User: The target is a PAS domain-containing protein from Sphingomonas.

Target sequence: MNRPVYIHHHGRPKLVLTSVDFIEHLTAGRIGAEPGADGLGTLLEMVDSIVLVTDADLCLVGVSPPARRLLGNKDWHGKTLQDMLPDDVRPFLLRAVEGVRESGIPDRLQLRLGRGGDRRVDISIEPYDGGVCIVGQDRTAQDVVLMAQARMQAIDDMVTLLGNVAWLRINLRGYIVGASRSFEQMSGLVAAAYRSVRLPTLFDLPTRVGVGDTLERVIDTMSAQSTRARLIARDGAALPVRIAFSGELLRVSGEVVLATLSTDPDPAG

Starting nanobody: QLQLVESGGGLVQAGGSMRLSCAASRNINDYSMGWHRQAPGKQRELVAKITSTYIYYADSVKGRFTISRDNTKNTVYLQMNSLKVEDTAVYYCAARDRDTFPRYWGQGTQVTVSS

The predicted pose of the binder on its target:
Amino acid sequence: MNRPVYIHHHGRPKLVLTSVDFIEHLTAGRIGAEPGADGLGTLLEMVDSIVLVTDADLCLVGVSPPARRLLGNKDWHGKTLQDMLPDDVRPFLLRAVEGVRESGIPDRLQLRLGRGGDRRVDISIEPYDGGVCIVGQDRTAQDVVLMAQARMQAIDDMVTLLGNVAWLRINLRGYIVGASRSFEQMSGLVAAAYRSVRLPTLFDLPTRVGVGDTLERVIDTMSAQSTRARLIARDGAALPVRIAFSGELLRVSGEVVLATLSTDPDPAG
Amino acid sequence: QLQLVESGGGLVQAGGSMRLSCAASRNINDYSMGWHRQAPGKQRELVAKITSTYIYYADSVKGRFTISRDNTKNTVYLQMNSLKVEDTAVYYCAARDRDTFPRYWGQGTQVTVSS
């Protein structure tokens, strides 16, 4: 049994678990727990991953806080794995556990857990001291991120097909950190050109100050603002546009302003 | 390179007044000039801003603080009246180039309001 198991602390991997070597790493590390049931329980209280440990009779000897929350925060002491598992996953997980105990070969499976199956959990089952160690990785947050990325790609595709609307992400120093394909089509600029300068410098001299002042006001007030400007395209032509900034995309860690641009088809002039 | 030097900070009793000055090393007509402050353990926040066409005050200081500029002296001022203990912070002068966008900061001056 040599497959690594990661213990996370504050959302960051801190420890790698393997079968017997797990205890040696933990007793030598900053966790400081001694071998045995009391030491294992103390270490599991620090774990950010779903962990269940059993003895040879499948009685639970350790359950991490994430595992307890997933199982409804029921008292696990004195109970078997079978006692704690939800009806809909019990037969599948128990079959896998028996297979691991009989063969000595680790197994993996994916389960839908939680209320209404709203949590997707990748399960790893490894032999441990006559019983098993079950480790779960909750992938629900990762799935939400993947779906959000797919939605953004679909929006980008639609904006590209329209051709007259673009979006940009701009940091607090005024640099473009993301752009739709339609922006490159509209401007004729490639990423190396527009990411090397601050956003207002992409506009002609008469409108540049207004763009910068508008962006600064959105950064300062978090209120969406717009202005008219003329974008300098790659060919040197001044393209009339409307540009709007919104502070709703200012996030704690990234602090990004979203801008949309559209061609400005001047009133019947 | 634009340099900014703050002066006028110090200790003042609550209810008192103080004026901060920020001298710039060159003409400030084309800059968005402002004051920010940072209290211990808090993030820096905008206090007031002035351009040739626009003046802004944070809600926490509106009516008590006045920002002004003297373009002939390349200096921006922050007049602070009715000071509160909560106004205790390091106050930073900031200038943003309105043409190209980059922002420049002074070294900061300590304002301490005692009760």

All structures and binding effects here are model predictions, so experiments might show something different.

In the first trial, is the R98N variant a stronger binder?

Reply: No, it is predicted to bind about as well. Binder R98, in CDR3, rests against target V209 and forms a salt bridge with target D213, whereas N98 lies against target G212 and D213. Binder T51 and T53 gain hydrogen bonds to target D213, and binder D30 reaches target V209. However, binder S32 loses its hydrogen bond to target E216, and binder P102 leaves target R198. Gains and losses seem to cancel, and the starting design remains the template for further mutations.

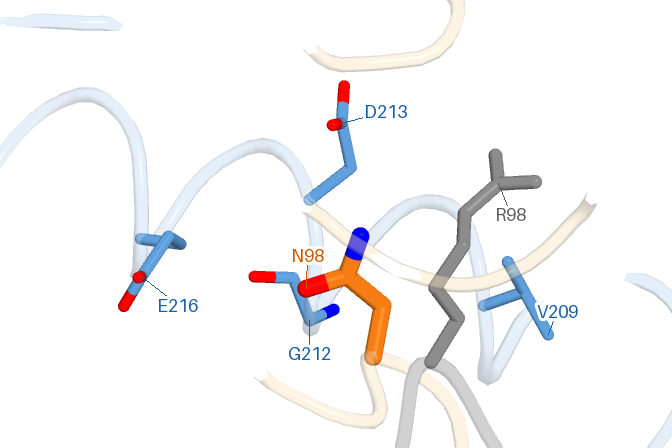
R98N near target V209, G212, D213 and E216, with the old side chain gray, the new one orange and target residues blue. Each close-up shows one of several predicted models, with close polar atoms joined by dashes; some don't hold up in repeat predictions, and the text doesn't count them.

User: Is the interaction with the target likely to be reinforced by T100N?

Reply: No, it is predicted to be badly undermined. Binder T100, in CDR3, touches target T201, and the asparagine variant has no reliable placement on the target. Threonine's branched shape may suit this spot better than a longer amide.

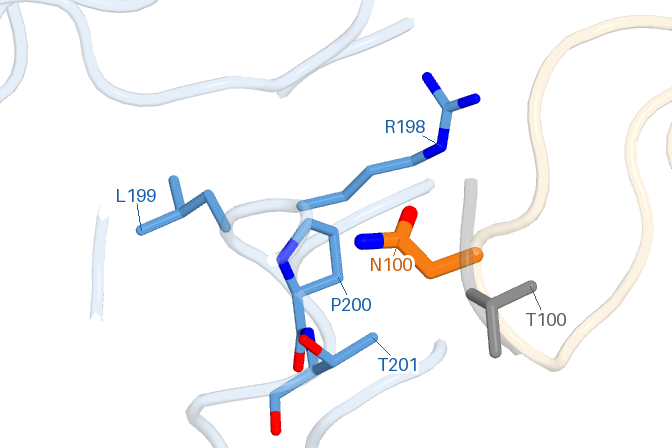
T100N overlaid on the template's pose, near target R198, L199, P200 and T201.

User: Could you say whether S32R+D99Y is a favourable change for binding?

Reply: No, it is predicted to be very unfavourable. In the template, S32 in CDR1 hydrogen-bonds to target E216, and D99 in CDR3 forms a salt bridge with target R208. Both replacements are much bulkier, and tyrosine lacks the negative charge. The variant's binding mode is uncertain, and neither mutation can be blamed alone.

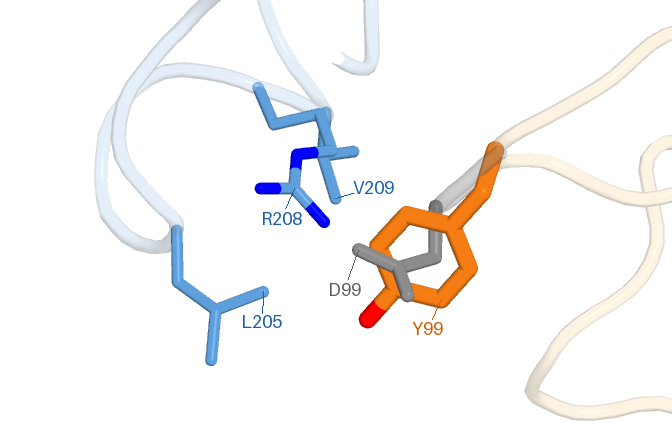
D99Y beside target L205, R208 and V209.

User: Is the Y54R+T100S variant a stronger binder?

Reply: No, it is modelled as a far weaker binder. Binder Y54, in CDR2, lies against target R217, so an arginine here could bring like charges together. Serine at binder position 100 removes a methyl group beside target T201. Either could hurt, but no dependable complex emerges and the trial does not separate them.

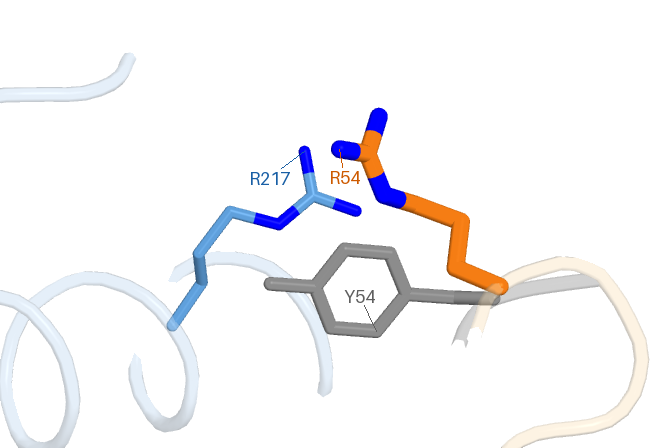
Y54R overlaid on the template's pose, beside target R217.

User: Is R96H likely to reinforce the interaction?

Reply: No, it is expected to undermine it severely. Binder R96, in CDR3, forms salt bridges with target D213 and E216 and also leans on the latter. Histidine is shorter and mostly uncharged at neutral pH, so it probably cannot serve this acidic patch, although the variant's own contacts are uncertain.

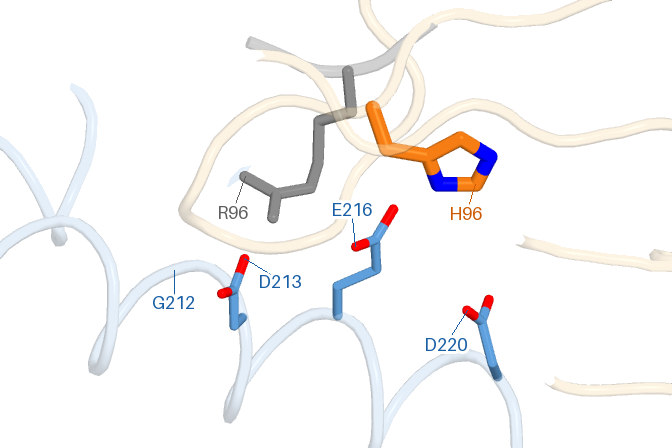
R96H overlaid on the template's pose, near target G212, D213, E216 and D220.

User: Is Y54W a favourable change?

Reply: No, it is predicted to be unfavourable. Tryptophan keeps an aromatic face that could lie along target R217, as binder Y54 does, but it is larger and lacks the hydroxyl. The variant cannot be placed with confidence, which suggests that an aromatic ring alone is not enough.

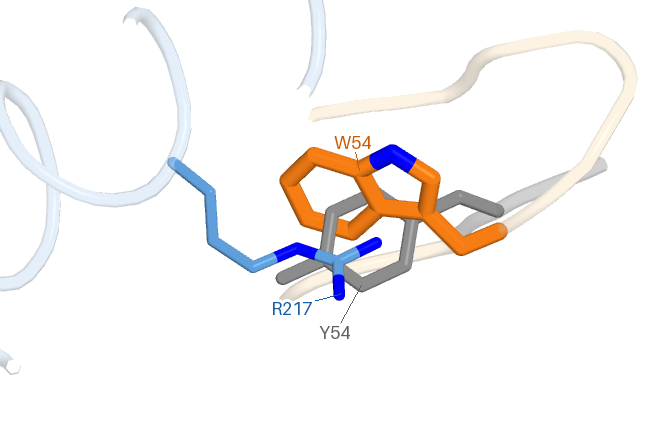
Y54W beside target R217.

User: Does Y54V make a stronger binder?

Reply: No, the prediction is a far weaker one, with no trustworthy bound arrangement. Valine is short and branched, and probably cannot cover target R217 as the tyrosine ring does. The milder loss with tryptophan is consistent with a flat ring being useful here.

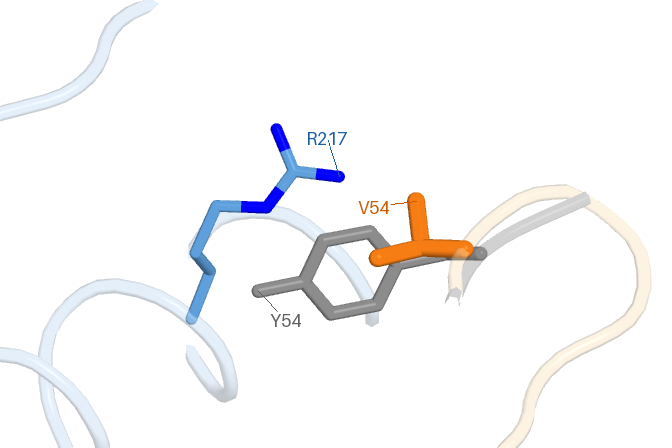
Y54V overlaid on the template's pose, beside target R217.

User: Is the interaction likely to be reinforced by R96M?

Reply: No, it is computed to be greatly undermined. Methionine keeps much of arginine's length but cannot form its salt bridges with target D213 and E216. The variant's position is unresolved, so it is an inference that a long side chain without the charge falls short.

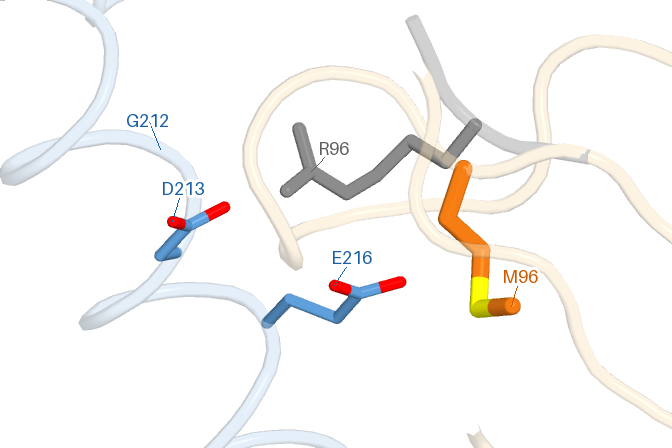
R96M overlaid on the template's pose, near target G212, D213 and E216.

User: Would R96D be favourable for binding the target?

Reply: No, it is modelled as highly unfavourable, again without a credible complex. Aspartate puts a negative charge where arginine pairs with target D213 and E216, probably causing repulsion. Histidine, methionine and aspartate together point to a need for a long, positive side chain. The template is still the starting design.

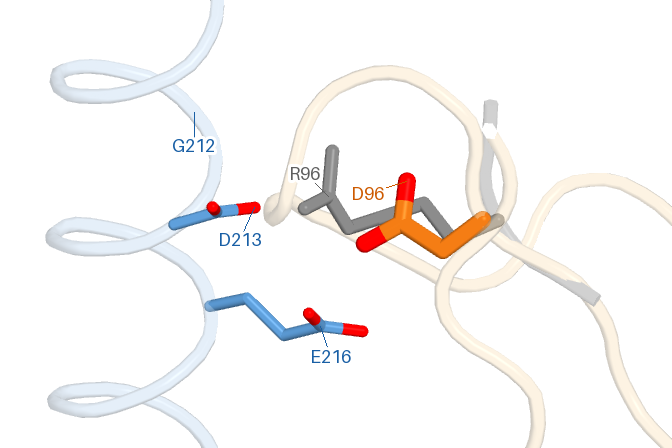
R96D overlaid on the template's pose, near target G212, D213 and E216.

User: Is the R98L variant a stronger binder?

Reply: Yes, it is predicted to be far stronger. Binder position 98 gives up its salt bridge with target D213 and its contact with target V209, and leucine settles against the target helix at G212, D213 and E216. Binder T51 gains a hydrogen bond to target D213, binder D30 meets target V209, and binder S32 now nestles against target E216.

Glycine has no side chain, so target G212 plausibly leaves a hollow that a nonpolar group can fill. Asparagine reaches the same area without a net gain, which suggests that leucine's shape and hydrophobicity matter beyond the removal of arginine. The R98L variant becomes the template.

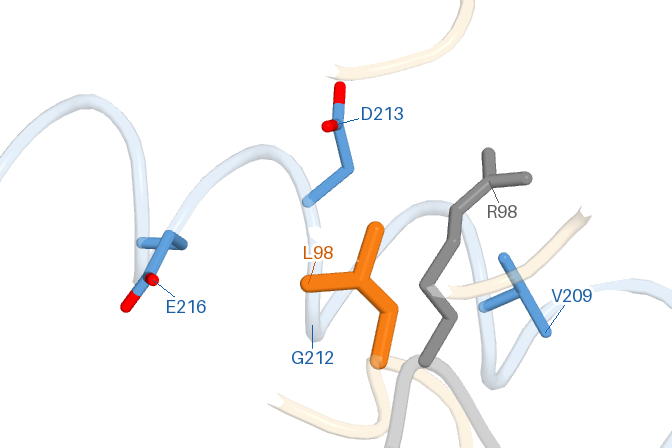
R98L near target V209, G212, D213 and E216.

User: Is P102E likely to reinforce the interaction?

Reply: Yes, it is expected to reinforce it. This CDR3 position touches target R198 as either proline or glutamate, while binder T100 loses its contact with target T201. A negative charge near arginine may help, as may a freer backbone, but no salt bridge appears and the contacts do not explain the gain. P102E joins R98L in the template.

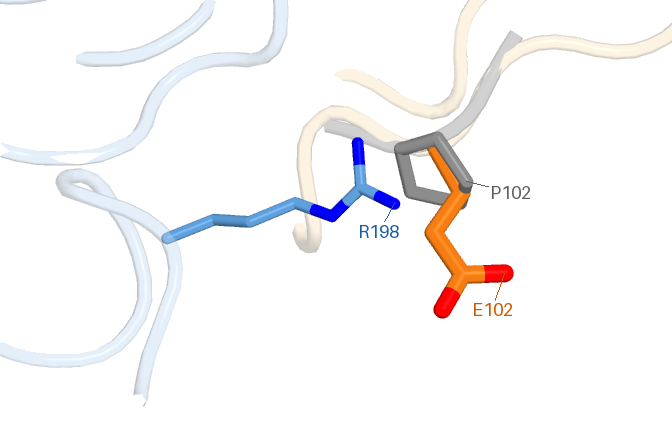
P102E beside target R198.

User: Could you say whether T51Y is favourable?

Reply: No, it is predicted to be strongly unfavourable. Binder T51, in CDR2, hydrogen-bonds to target D213 in the template. Tyrosine also has a hydroxyl, but carries it much farther out on a bulky ring. Crowding is a plausible cause, though there is no reliable complex to confirm it.

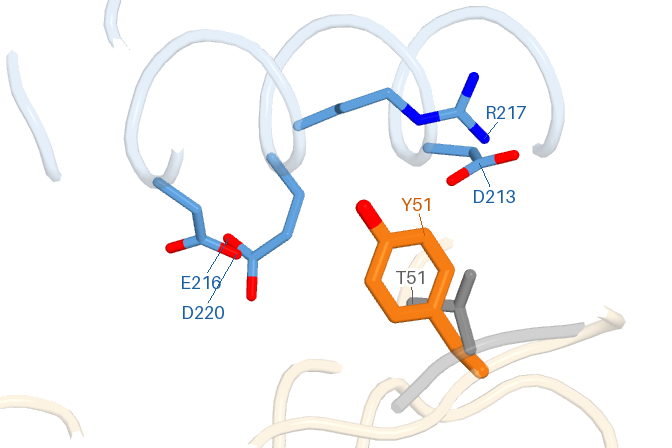
T51Y near target D213, E216, R217 and D220.

User: Does S32N give a stronger binder?

Reply: No, it is computed to be a much weaker binder. Binder S32 both touches and hydrogen-bonds to target E216, while N32 hydrogen-bonds to target D213 and E216. Binder L98 also gains contact with target V209. But binder T51 loses its hydrogen bond to target D213, binder T53 no longer rests on that residue, and binder D30 leaves target V209. The larger side chain seems to make its new bond at its neighbours' expense.

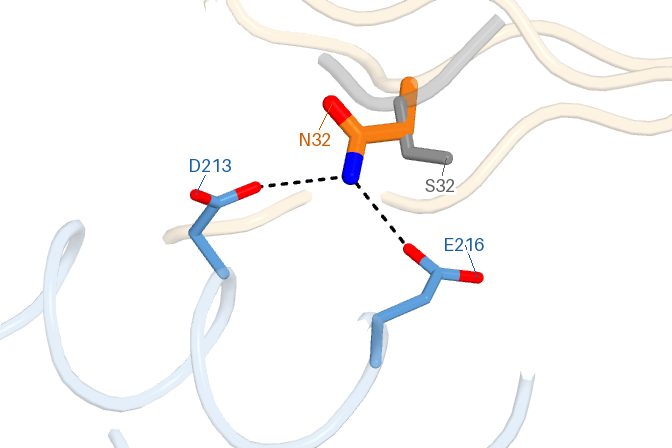
S32N beside target D213 and E216.

User: Is the interaction likely to be reinforced by D30Y+D99R?

Reply: Yes, the prediction is that it is reinforced. Binder position 30, in CDR1, still touches target V209, and position 99, in CDR3, still lies against target R208 and V209. Binder T100 regains target T201, while binder R96 loses its close fit against target E216 but keeps the salt bridge.

A tyrosine ring and arginine's long stem may cover the nonpolar valine better than aspartates do, but neither mutation can be credited alone. Both enter the template, alongside R98L and P102E.

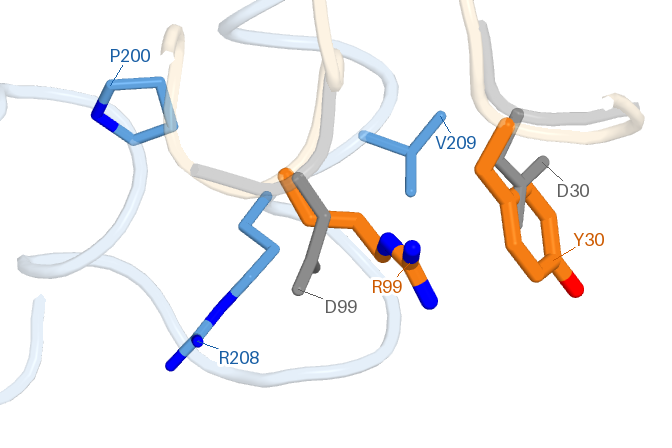
D30Y+D99R near target P200, R208 and V209.

User: Is L98R a favourable change in this template?

Reply: No, it is modelled as unfavourable. Arginine recovers its salt bridge with target D213 and its contact with target V209, but gives up leucine's fit against target G212 and E216. Binder R96 leans on target E216 again, while binder S32 stops doing so. Binder Y30 also loses target V209, and binder T51 loses its hydrogen bond to target D213. The salt bridge again appears to be worth less than the arrangement that leucine allows, so L98 stays.

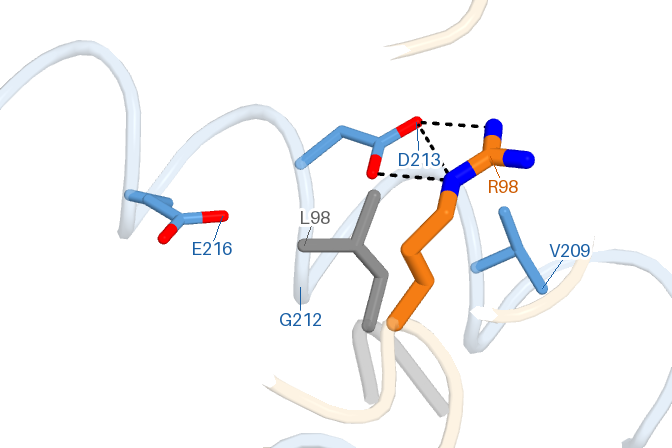
L98R near target V209, G212, D213 and E216.

User: Is the R99F variant a stronger binder?

Reply: No, it is predicted to be weaker. Phenylalanine keeps arginine's contacts with target R208 and V209 and adds target L205. However, binder L98 comes away from target G212 and E216, and binder T100 from target T201. The ring may gain its hydrophobic contact by pulling CDR3 out of a better position. The template keeps R99.

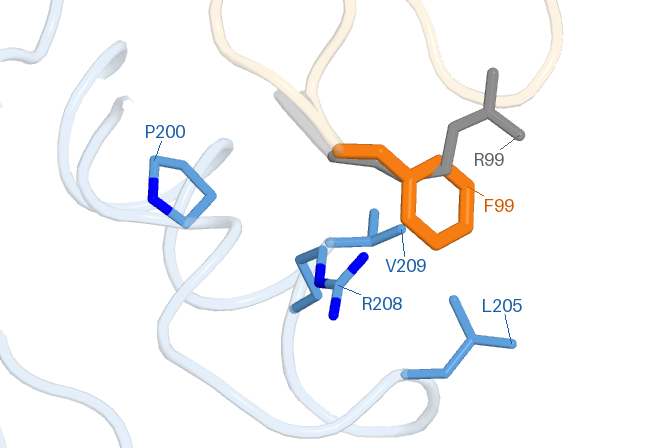
R99F near target P200, L205, R208 and V209.

User: Is S32V likely to reinforce the interaction?

Reply: No, it is expected to undermine it greatly. Valine still touches target E216 but has no hydroxyl for serine's hydrogen bond. Binder L98 trades target E216 for V209, binder T53 no longer rests on target D213, and binder Y54 loses a hydrogen bond to the backbone of target R217. Together with S32N, this suggests that the position needs to be both small and polar. The template is unchanged.

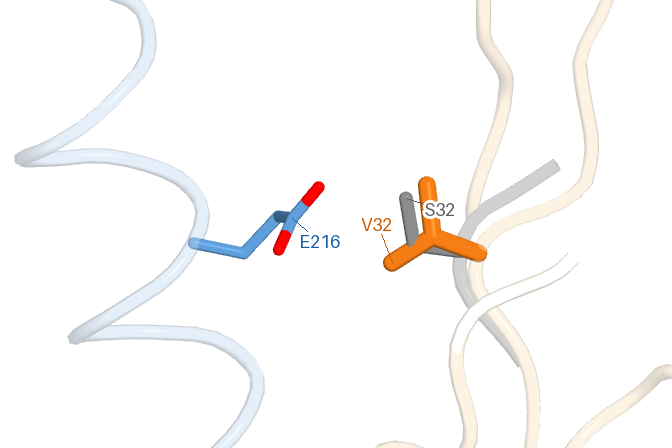
S32V beside target E216.

User: Which design is best overall?

Reply: It is the D30Y+R98L+D99R+P102E variant, which has a confidently modelled interface and is predicted to bind far better than the starting nanobody.

Final sequence: QLQLVESGGGLVQAGGSMRLSCAASRNINYYSMGWHRQAPGKQRELVAKITSTYIYYADSVKGRFTISRDNTKNTVYLQMNSLKVEDTAVYYCAARDLRTFERYWGQGTQVTVSS

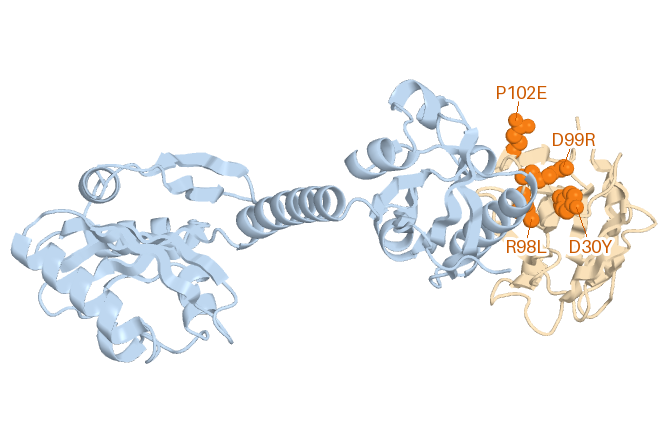
The whole final complex, with the target pale blue, the binder pale orange and the side chains that differ from the start as orange spheres.

User: What does this target want from a binder?

Reply: The predictions favour positive and small polar side chains facing the acidic helix surface formed by target D213, E216 and D220. Binder R96 forms a salt bridge with target E216, and binder K49, untested by mutation, pairs with target E216 and D220. Binder S32 hydrogen-bonds to target E216, as binder T51 and T53 do to target D213. Tyrosine is preferred at binder position 54, where it combines close contact and hydrogen bonding with target R217 and D220.

In CDR3, they favour leucine at 98 over target G212, threonine at 100 by target T201, and glutamate at 102 by target R198. Binder F101, also untested, sits in a broad site that includes target R173, P200, L215 and I219, and looks like an aromatic anchor. Binder Y30 and R99 are favoured as a pair around target V209.

The predictions argue against removing the binder's positive charge at 96, enlarging 32 or 51, or replacing Y54 or T100. They also disfavour a new salt bridge, hydrogen bond or hydrophobic contact that costs the neighbouring residues their fit.